# A minibinder on the strands and loops of an Aeromonas chaperone

The surface that this binder covers is made mostly of β-strands and loops, where hydrophobic side chains lie among polar and charged ones. It belongs to a type III secretion system chaperone from Aeromonas. The binder is a helical protein of 81 residues.

Target sequence: MDLNSRLTRLASQLDANQLNQLSADEWLLLTEDELALQLTRTGTSTSTSTSTSTSTSMVLACCPDDLELDTRWMPLLLSYNGLLTTTGGVVMGLTSNQRLLMQLPVTIADDEALASVTHNFLQLVREWQQRLMQPCQTATPARHSMTMISAIKG

Starting binder sequence: SKEEATEETLEKFLKGAKSLKTIIKIMGVPYFIKNISPEIFEKLFDKYIKKLKEKHKSVKDEKEIKKAKESILETIKEYKN

Here is the predicted structure of the unmutated complex.
């Protein structure tokens, strides 16, 4: 199955409004909640004539917000990038007009893996979209709000 | 040409845009920033903002529209330098 057919199936699985190929190596997918996901082929391991599948390296890219990033976020985002081994490979950057750009390199092994990775990436994008709409503040768990007194020790 | 194909593709996405935020998100995609001239950007931005106003009376005020247009346009011009 060719990559375009796989991405068309991905778009259906995500309930995307639209998917179009931009160039030989680039696609744009518009989600139902209007995130613009760019998919770029970065490594071509086209299937041999003896294989029915293709292993393809891609970068998923999305801006969670249409606004210039508030500089208060820079320390947190730089710290996030420093922890790549715990972030699943998502890299935070800026566009040239200082919008937050989230990127994730992926290898497409099968359609279920592609759908799962893309879904999880978009969920992270949505989480950052929501976080950016709030003042930059510590989202610390409420450790002192535990109700241990009301709980029966078993 | 590549530019003509890029414009056609960009228009396909813009036809479905229902808000200023969506137009900004689509036109801010790195691929379009790299491959659309300032002239084509202005043409399409103005066209689809006008269509948005005709269909959806909830479009934000003219100051925000102008600011968004200038921001993206500046980015396109900086990329071309």
């Amino acid at each position: 199955m060719d990559l375009n057919s796989r991405l068309t199936r991905l778009a259906s699985q995500l309930d995307a409004n639209q998917l179009n190929q931009l160039s030989a190596d680039e696609w744009l997918l518009l989600t139902e909640d209007e995130l613009a996901l760019q998919l770029t082929r970065t490594g071509t391991s086209t299937s041999t004539s003896t294989s029915t599948s293709t292993s393809t390296s891609m970068v998923l890219a999305c801006c969670p917000d249409d606004l210039e990033l508030d500089t208060r976020w820079m320390p947190l985002l730089l710290s996030y990038n420093g922890l790549l081994t715990t972030t699943g490979g998502v890299v935070m950057g800026l566009t040239s007009n200082q919008r937050l750009l989230m990127q994730l390199p992926v290898t497409i092994a099968d359609d279920e893996a592609l759908a799962s990775v893309t879904h999880n990436f978009l969920q992270l994008v949505r989480e950052w979209q929501q976080r950016l709409m709030q003042p930059c503040q510590t989202a610390t768990p409420a450790r002192h709000s535990m109700t241990m007194i009301s709980a029966i020790k078993g | 040409s590549k530019e003509e194909a890029t414009e056609e593709t960009l228009e396909k996405f813009l036809k479905g845009a229902k808000s200023l935020k969506t137009i900004i998100k689509i036109m801010g995609v790195p691929y379009f920033i790299k491959n659309i001239s300032p002239e084509i950007f202005e043409k399409l931005f103005d066209k689809y903002i006008k269509k948005l106003k005709e269909k959806h009376k909830s479009v934000k005020d003219e100051k925000e529209i102008k600011k968004a247009k200038e921001s993206i346009l500046e980015t396109i011009k900086e990329y071309k330098n």

All structures and binding effects described here come from computation, and none has been measured in a laboratory. Each step applies one or more mutations to the working design, the best version found up to that point. The first working design is the starting binder, which cannot be placed on the target with confidence.

## Helices 2 and 3 facing the target's R99 and L22

Relative to the starting binder, G28D makes the predicted interaction with the target stronger. Glycine offers no side chain at this position in helix 2. The aspartate forms a salt bridge with the target's R99 and a hydrogen bond to its N97, and lies against both. A carboxylate suits arginine and amide partners, and this pairing probably helps give the binder a defined position. G28D enters the working design.

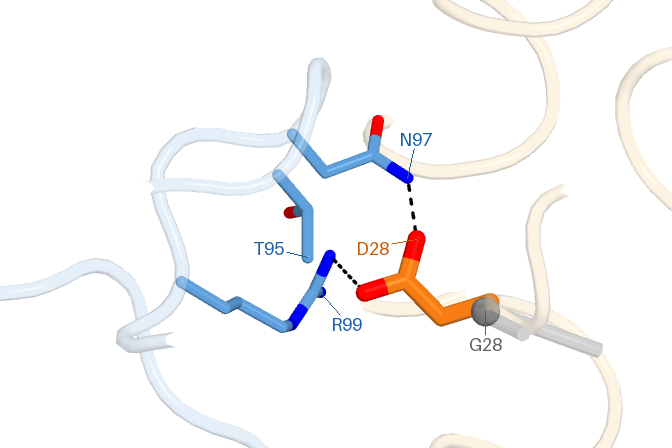
G28D beside the target's T95, N97 and R99, with the old side chain in gray, the new one in orange and target residues in blue. Each close-up shows one of several predicted models, with close polar atoms joined by dashes; the discussion ignores those that don't recur across predictions.

Under Y31H, in helix 3, the modelled interface becomes stronger. Histidine does what tyrosine did, resting on the target's L22 and hydrogen bonding to its backbone. The differences lie elsewhere: the binder's I24 now meets the target's R99, and D28 gains a hydrogen bond to the target's T95. The smaller ring may let helix 2 settle more closely, although the contacts at position 31 do not themselves explain the gain. Y31H is carried forward.

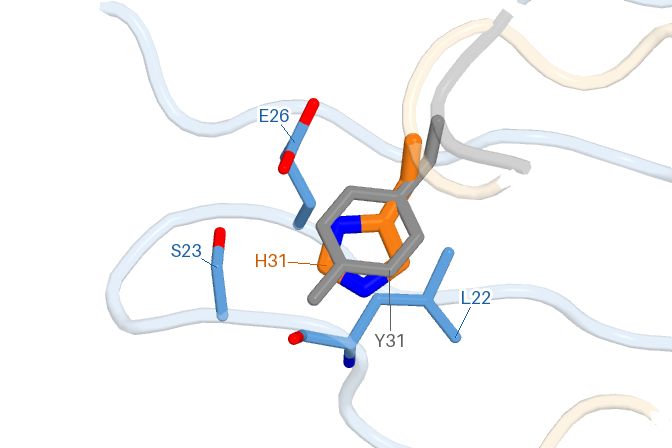
Y31H with the target's L22, S23 and E26.

The D28Y variant is assessed next, and its predicted binding is far weaker than that of the working design. Tyrosine hydrogen bonds to the target's N97 and R99, but gives up the salt bridge and the contact with T95. The binder's P30 and H31 pick up contacts with the target's Q38, while H31 loses its bond to the L22 backbone, and the binder's I24 and K25 part from R99 and D65, respectively. A bulky, neutral ring apparently cannot replace the compact negative charge, so D28 stays.

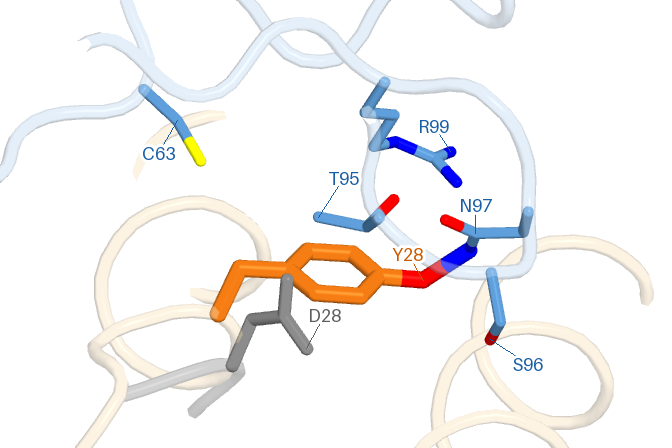
D28Y among the target's C63, T95, S96, N97 and R99.

Relative to the working design, H31I seems to disfavor complex formation strongly in the prediction. The variant no longer has a reliable placement on the target. Tyrosine and histidine each offer a flat ring to cover the target's L22 and a polar group to reach its backbone. Isoleucine has neither, which suggests that hydrophobic bulk alone is insufficient here. H31 is retained.

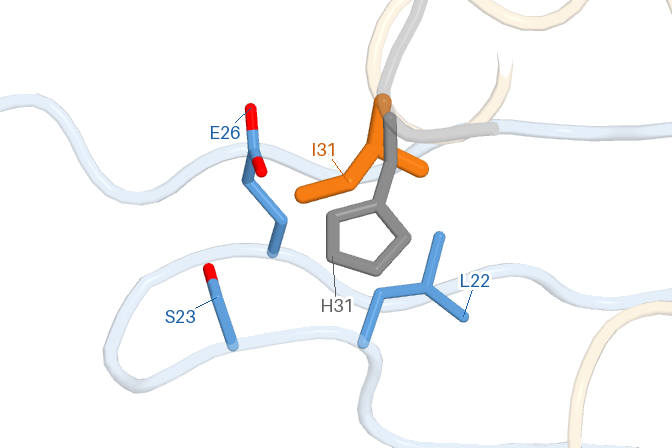
H31I near the target's L22, S23 and E26.

## Helices 5 and 1, and the strand at L28

The K67R variant is predicted to be no different from the working design in binding. At this position in helix 5, neither lysine nor arginine keeps a lasting contact with the target. Exchanging one long, positive side chain for another leaves the interface with little to respond to, and the lysine remains.

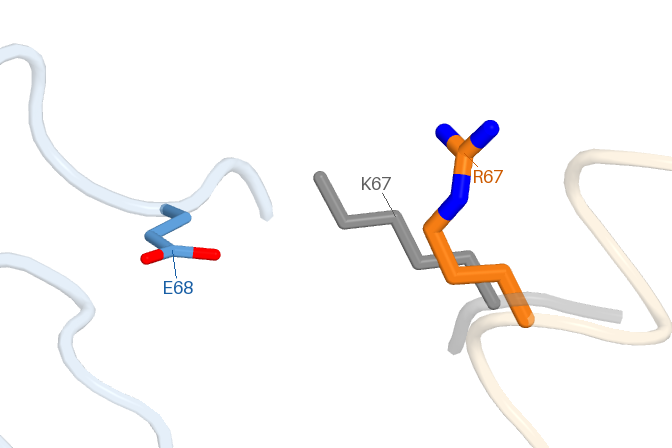
K67R and the target's E68.

Relative to the working design, V29A makes the computed interaction much weaker. The binder's V29, in the loop between helices 2 and 3, sits against the target's L28 and Q38. With alanine there, no dependable arrangement of the complex emerges. The branched, nonpolar side chain probably fills a space over these strand residues that a methyl group leaves open. Valine is kept.

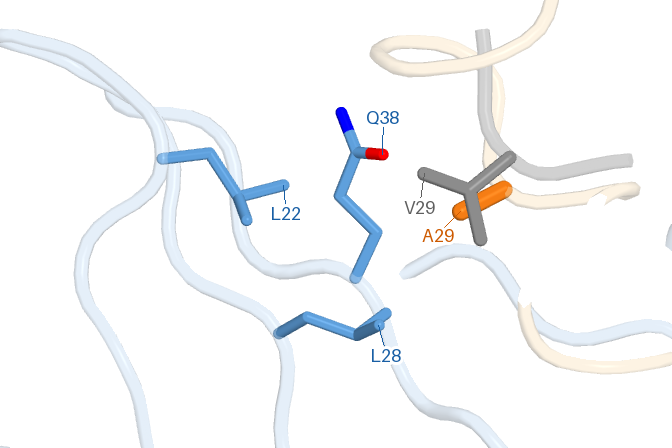
V29A facing the target's L22, L28 and Q38.

Under K12E, the interface is expected to become neither stronger nor weaker. The lysine, in helix 1, only grazes the target's Q18 and N20. Glutamate makes a hydrogen bond to N20, and the binder's T9 also comes to rest on that residue. The new bond may simply replace one that these groups would make with water. The mutation is not adopted.

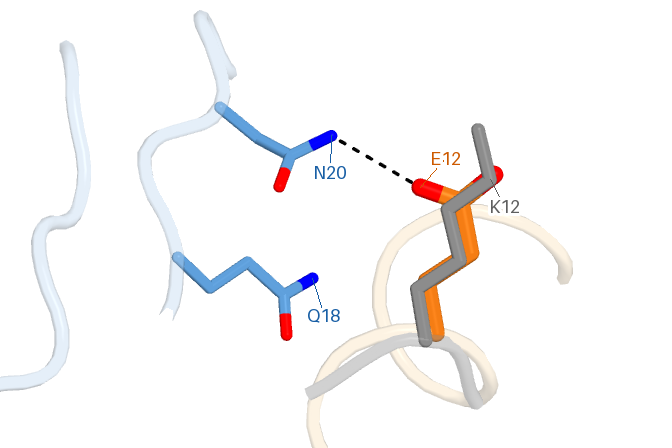
K12E alongside the target's Q18 and N20.

## The target's loops at D66 and N97

For the I24V variant, modelled binding is on par with that of the working design. Valine lies against the target's D66 and R99, just as isoleucine does from this position in helix 2. Both side chains branch at the β-carbon, and the extra carbon of isoleucine appears dispensable. With nothing gained, I24 stays.

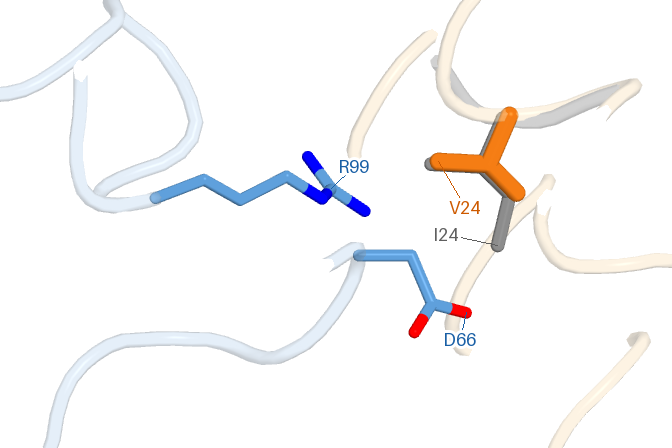
I24V with the target's D66 and R99.

Relative to the working design, I72L seems to leave predicted complex formation unaffected. Either side chain, projecting from helix 5, only brushes the target's N97. The binder's K25 gains a contact with the target's D66, to no evident benefit. The position appears to accept either of these equally sized hydrophobic residues, and the working design keeps isoleucine.

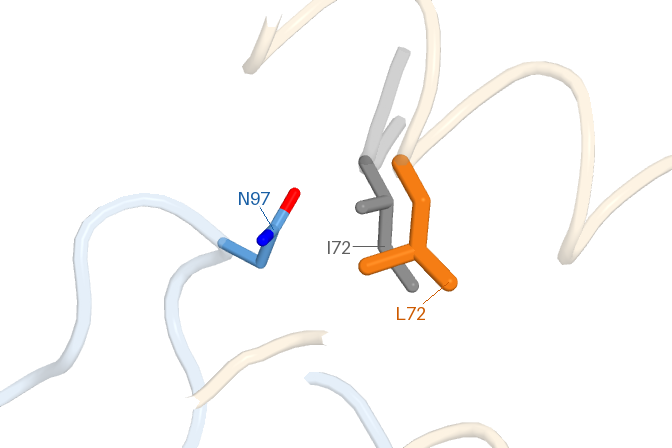
I72L next to the target's N97.

The K21H variant is computed to bind about as well as the working design. Lysine, in helix 2, leans on the target's D66. Histidine preserves that contact and adds a hydrogen bond to it, while the binder's I24 loses touch with the target's R99. The gain and loss may offset each other, and K21 remains.

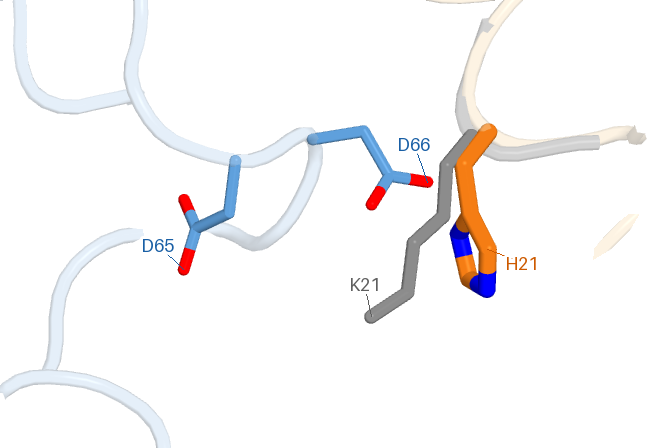
K21H beside the target's D65 and D66.

## The strands from Q18 to Q38

Relative to the working design, P30Q makes the predicted interaction stronger. Proline, at the start of helix 3, makes only glancing contact with the target's Q38. Glutamine skims both Q38 and S96, and the binder's I24 moves off the target's R99. These contacts do not account for the improvement, though removing the proline ring may let the backbone adjust beside V29 and H31. P30Q joins the working design.

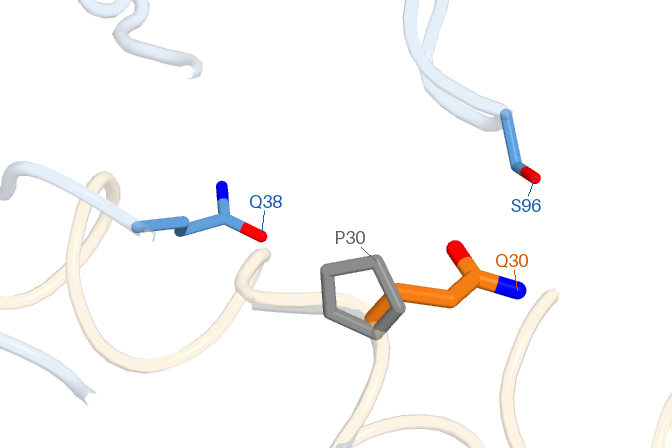
P30Q with the target's Q38 and S96.

Under K25R, the modelled interface becomes neither stronger nor weaker. Lysine, in helix 2, rests on the target's D66, whereas arginine hydrogen bonds to the backbone of the target's E34 and P64. The binder's K21 also gains a salt bridge to the target's D65, and I24 returns to R99. The contacts are rearranged without a net advantage, so the mutation is set aside.

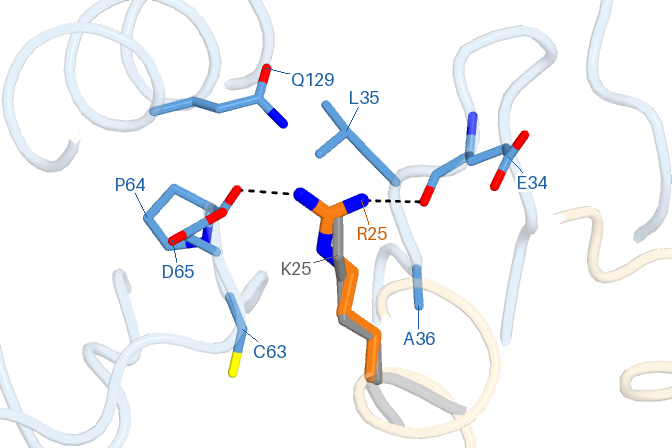
K25R with nearby target residues, including E34, P64 and D65.

When the F13Y/S19H variant is assessed, its predicted binding is far stronger than that of the working design. In helix 1, phenylalanine already covers the target's Q18, N20, L28 and L30. Tyrosine keeps this packing and adds hydrogen bonds to the N20 side chain and the backbone of N20 and L28. In the following loop, S19 scarcely reaches the target's E34, whereas H19 bonds to it through its own backbone. The binder's K67 also forms a salt bridge with the target's E68.

A ring with a hydroxyl is well matched to a site where leucines border polar backbone groups. However, neither mutation is tested alone, so the gain belongs to the pair, and both are carried forward.

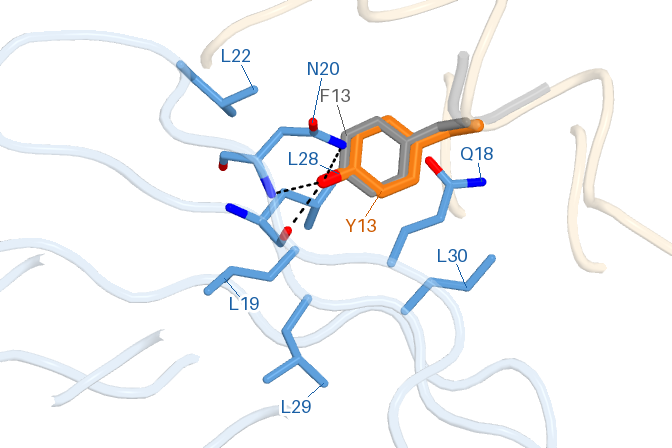
The F13Y mutation among target residues including Q18, N20, L28 and L30.

## Helices 5 and 2 across the loops and strands

Relative to the working design, I72S seems to disfavor complex formation in the model. In the present complex, I72 hydrogen bonds to the target's N97 through its backbone. Serine also bonds to N97, and the binder's K12 gains a bond to the target's N20, so the contacts do not explain the loss. Since leucine was tolerated earlier, a sizable hydrophobic residue may be needed to support helix 5. I72 is retained.

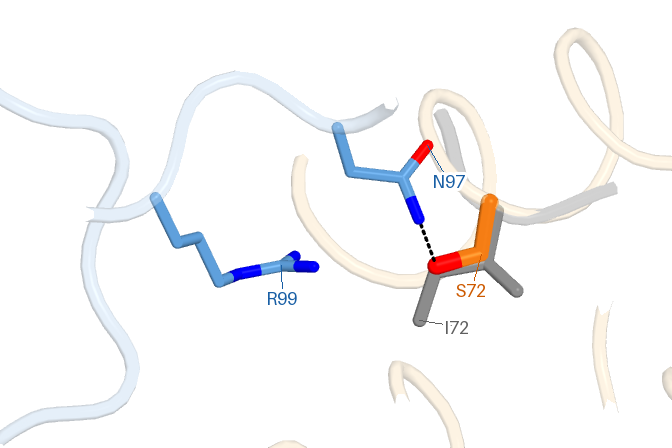
I72S near the target's N97 and R99.

The I24M variant is predicted to be a weaker binder than the working design. Isoleucine sits against the target's D66, while methionine makes only faint contact with D66 and R99. Taken with the neutral result for valine, this suggests that a compact, branched shape fits better than a long, flexible one. The mutation is dropped.

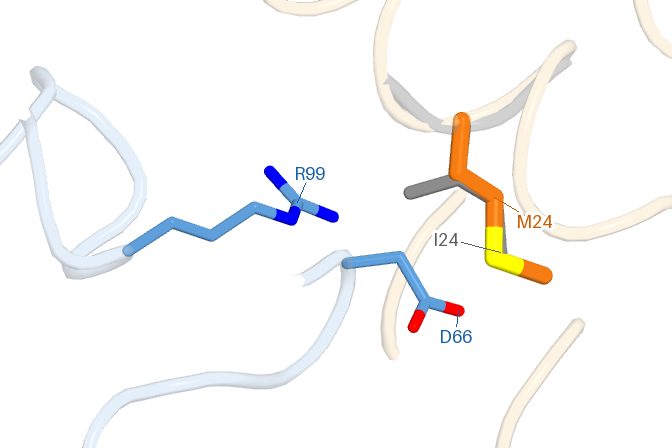
I24M facing the target's D66 and R99.

Relative to the working design, T75K makes the computed interaction weaker. Threonine, in helix 5, hydrogen bonds to the target's N97. Lysine instead lies along S96 and N97 and bonds to the S96 backbone. A short hydroxyl side chain probably holds this loop at less cost than a flexible one that must become ordered. T75 stays.

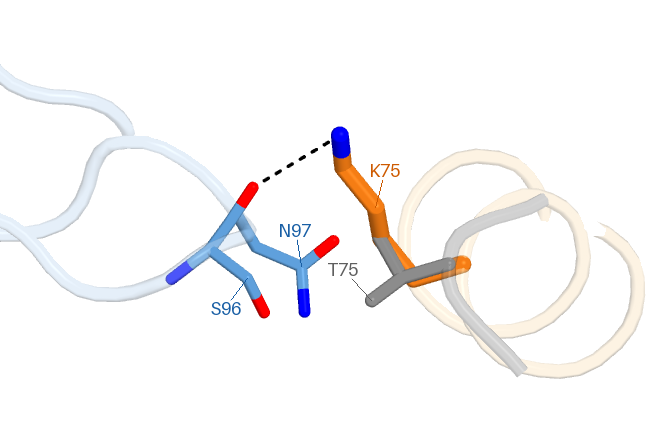
T75K with the target's S96 and N97.

Under K25R/V29K, the predicted interface becomes much weaker. Arginine keeps the hydrogen bond that K25 now makes to the target's E34 backbone, but loses the packing against D65 and D66. Lysine at position 29 still touches the target's L28, but leaves Q38 for A36 and bonds to its backbone. The binder's D28 also loses its packing on the target's T95.

Because K25R alone was neutral in an earlier working design, the long, charged side chain at position 29 is the likelier cause, although V29K is not tested by itself. Neither mutation is kept.

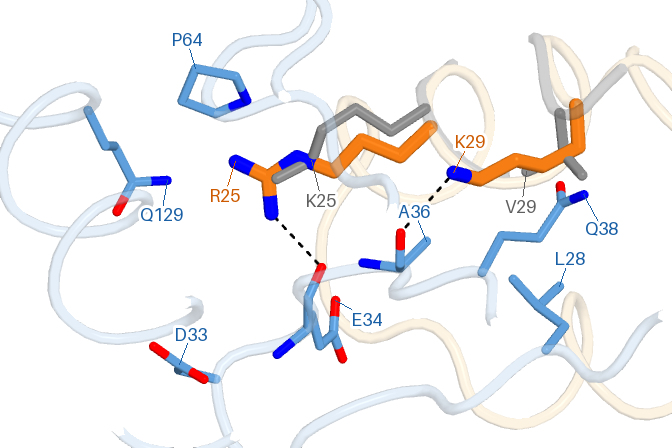
K25R/V29K among target residues including L28, E34, A36 and Q38.

The K21L/I24E variant is assessed here, and its modelled binding is far weaker than that of the working design. The binder's K21 and I24 both lie against the target's D66, and with both replaced the binder has no well-defined position. Removing a positive charge and adding a negative one beside this acidic loop could cause repulsion, but the two effects cannot be separated. The working design is unchanged.

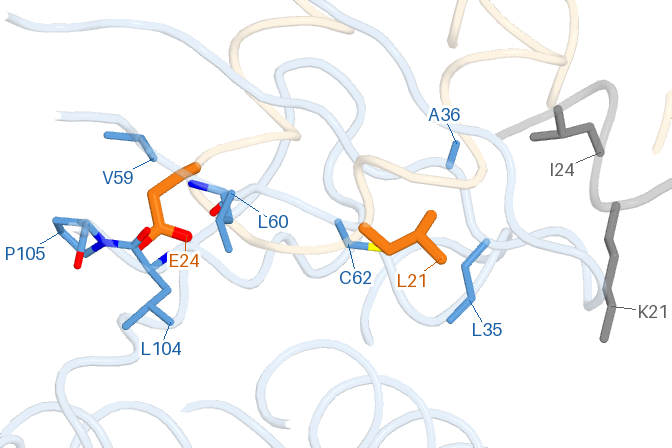
The K21L/I24E variant laid onto the earlier design's pose, with target residues including L35, V59, L60 and L104.

## The interface as a whole

The best design carries F13Y/S19H/G28D/P30Q/Y31H. It is predicted to bind far more strongly than the starting binder, and its interface is modelled with confidence.

Final binder sequence: SKEEATEETLEKYLKGAKHLKTIIKIMDVQHFIKNISPEIFEKLFDKYIKKLKEKHKSVKDEKEIKKAKESILETIKEYKN

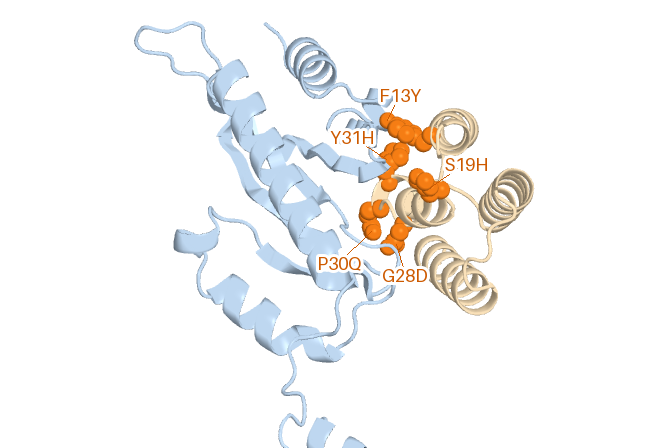
The final complex, with the target in pale blue, the binder in pale orange and side chains that differ from the start as orange spheres.

The predictions favor a binder whose central positions each match a distinct feature of the target. Position 28 calls for a compact acid to pair with the target's R99 and hydrogen bond to T95 and N97. Position 29 suits a branched, nonpolar residue over the target's L28 and Q38. Position 31 prefers a polar ring, histidine over tyrosine, that covers the target's L22 and reaches its backbone. Glutamine is favored over proline at position 30, for reasons that remain unclear. Y13 and H19 are favored as a pair, with the tyrosine both packing and hydrogen bonding on the strands around the target's N20 and L28.

Around this center, the models favor a branched hydrophobic residue at position 24, a sizable hydrophobic one at 72 and threonine at 75 for the target's N97. In the final complex, the binder's K21, K25 and K60 face the acidic loop around the target's D66. The predictions argue against removing the charge at 28 or the ring at 31, shrinking 29 or 72, placing long, flexible side chains at 24, 75 and probably 29, and making the face opposite D66 more negative. Extra hydrogen bonds, such as those from positions 12 and 21, bring no predicted gain on their own.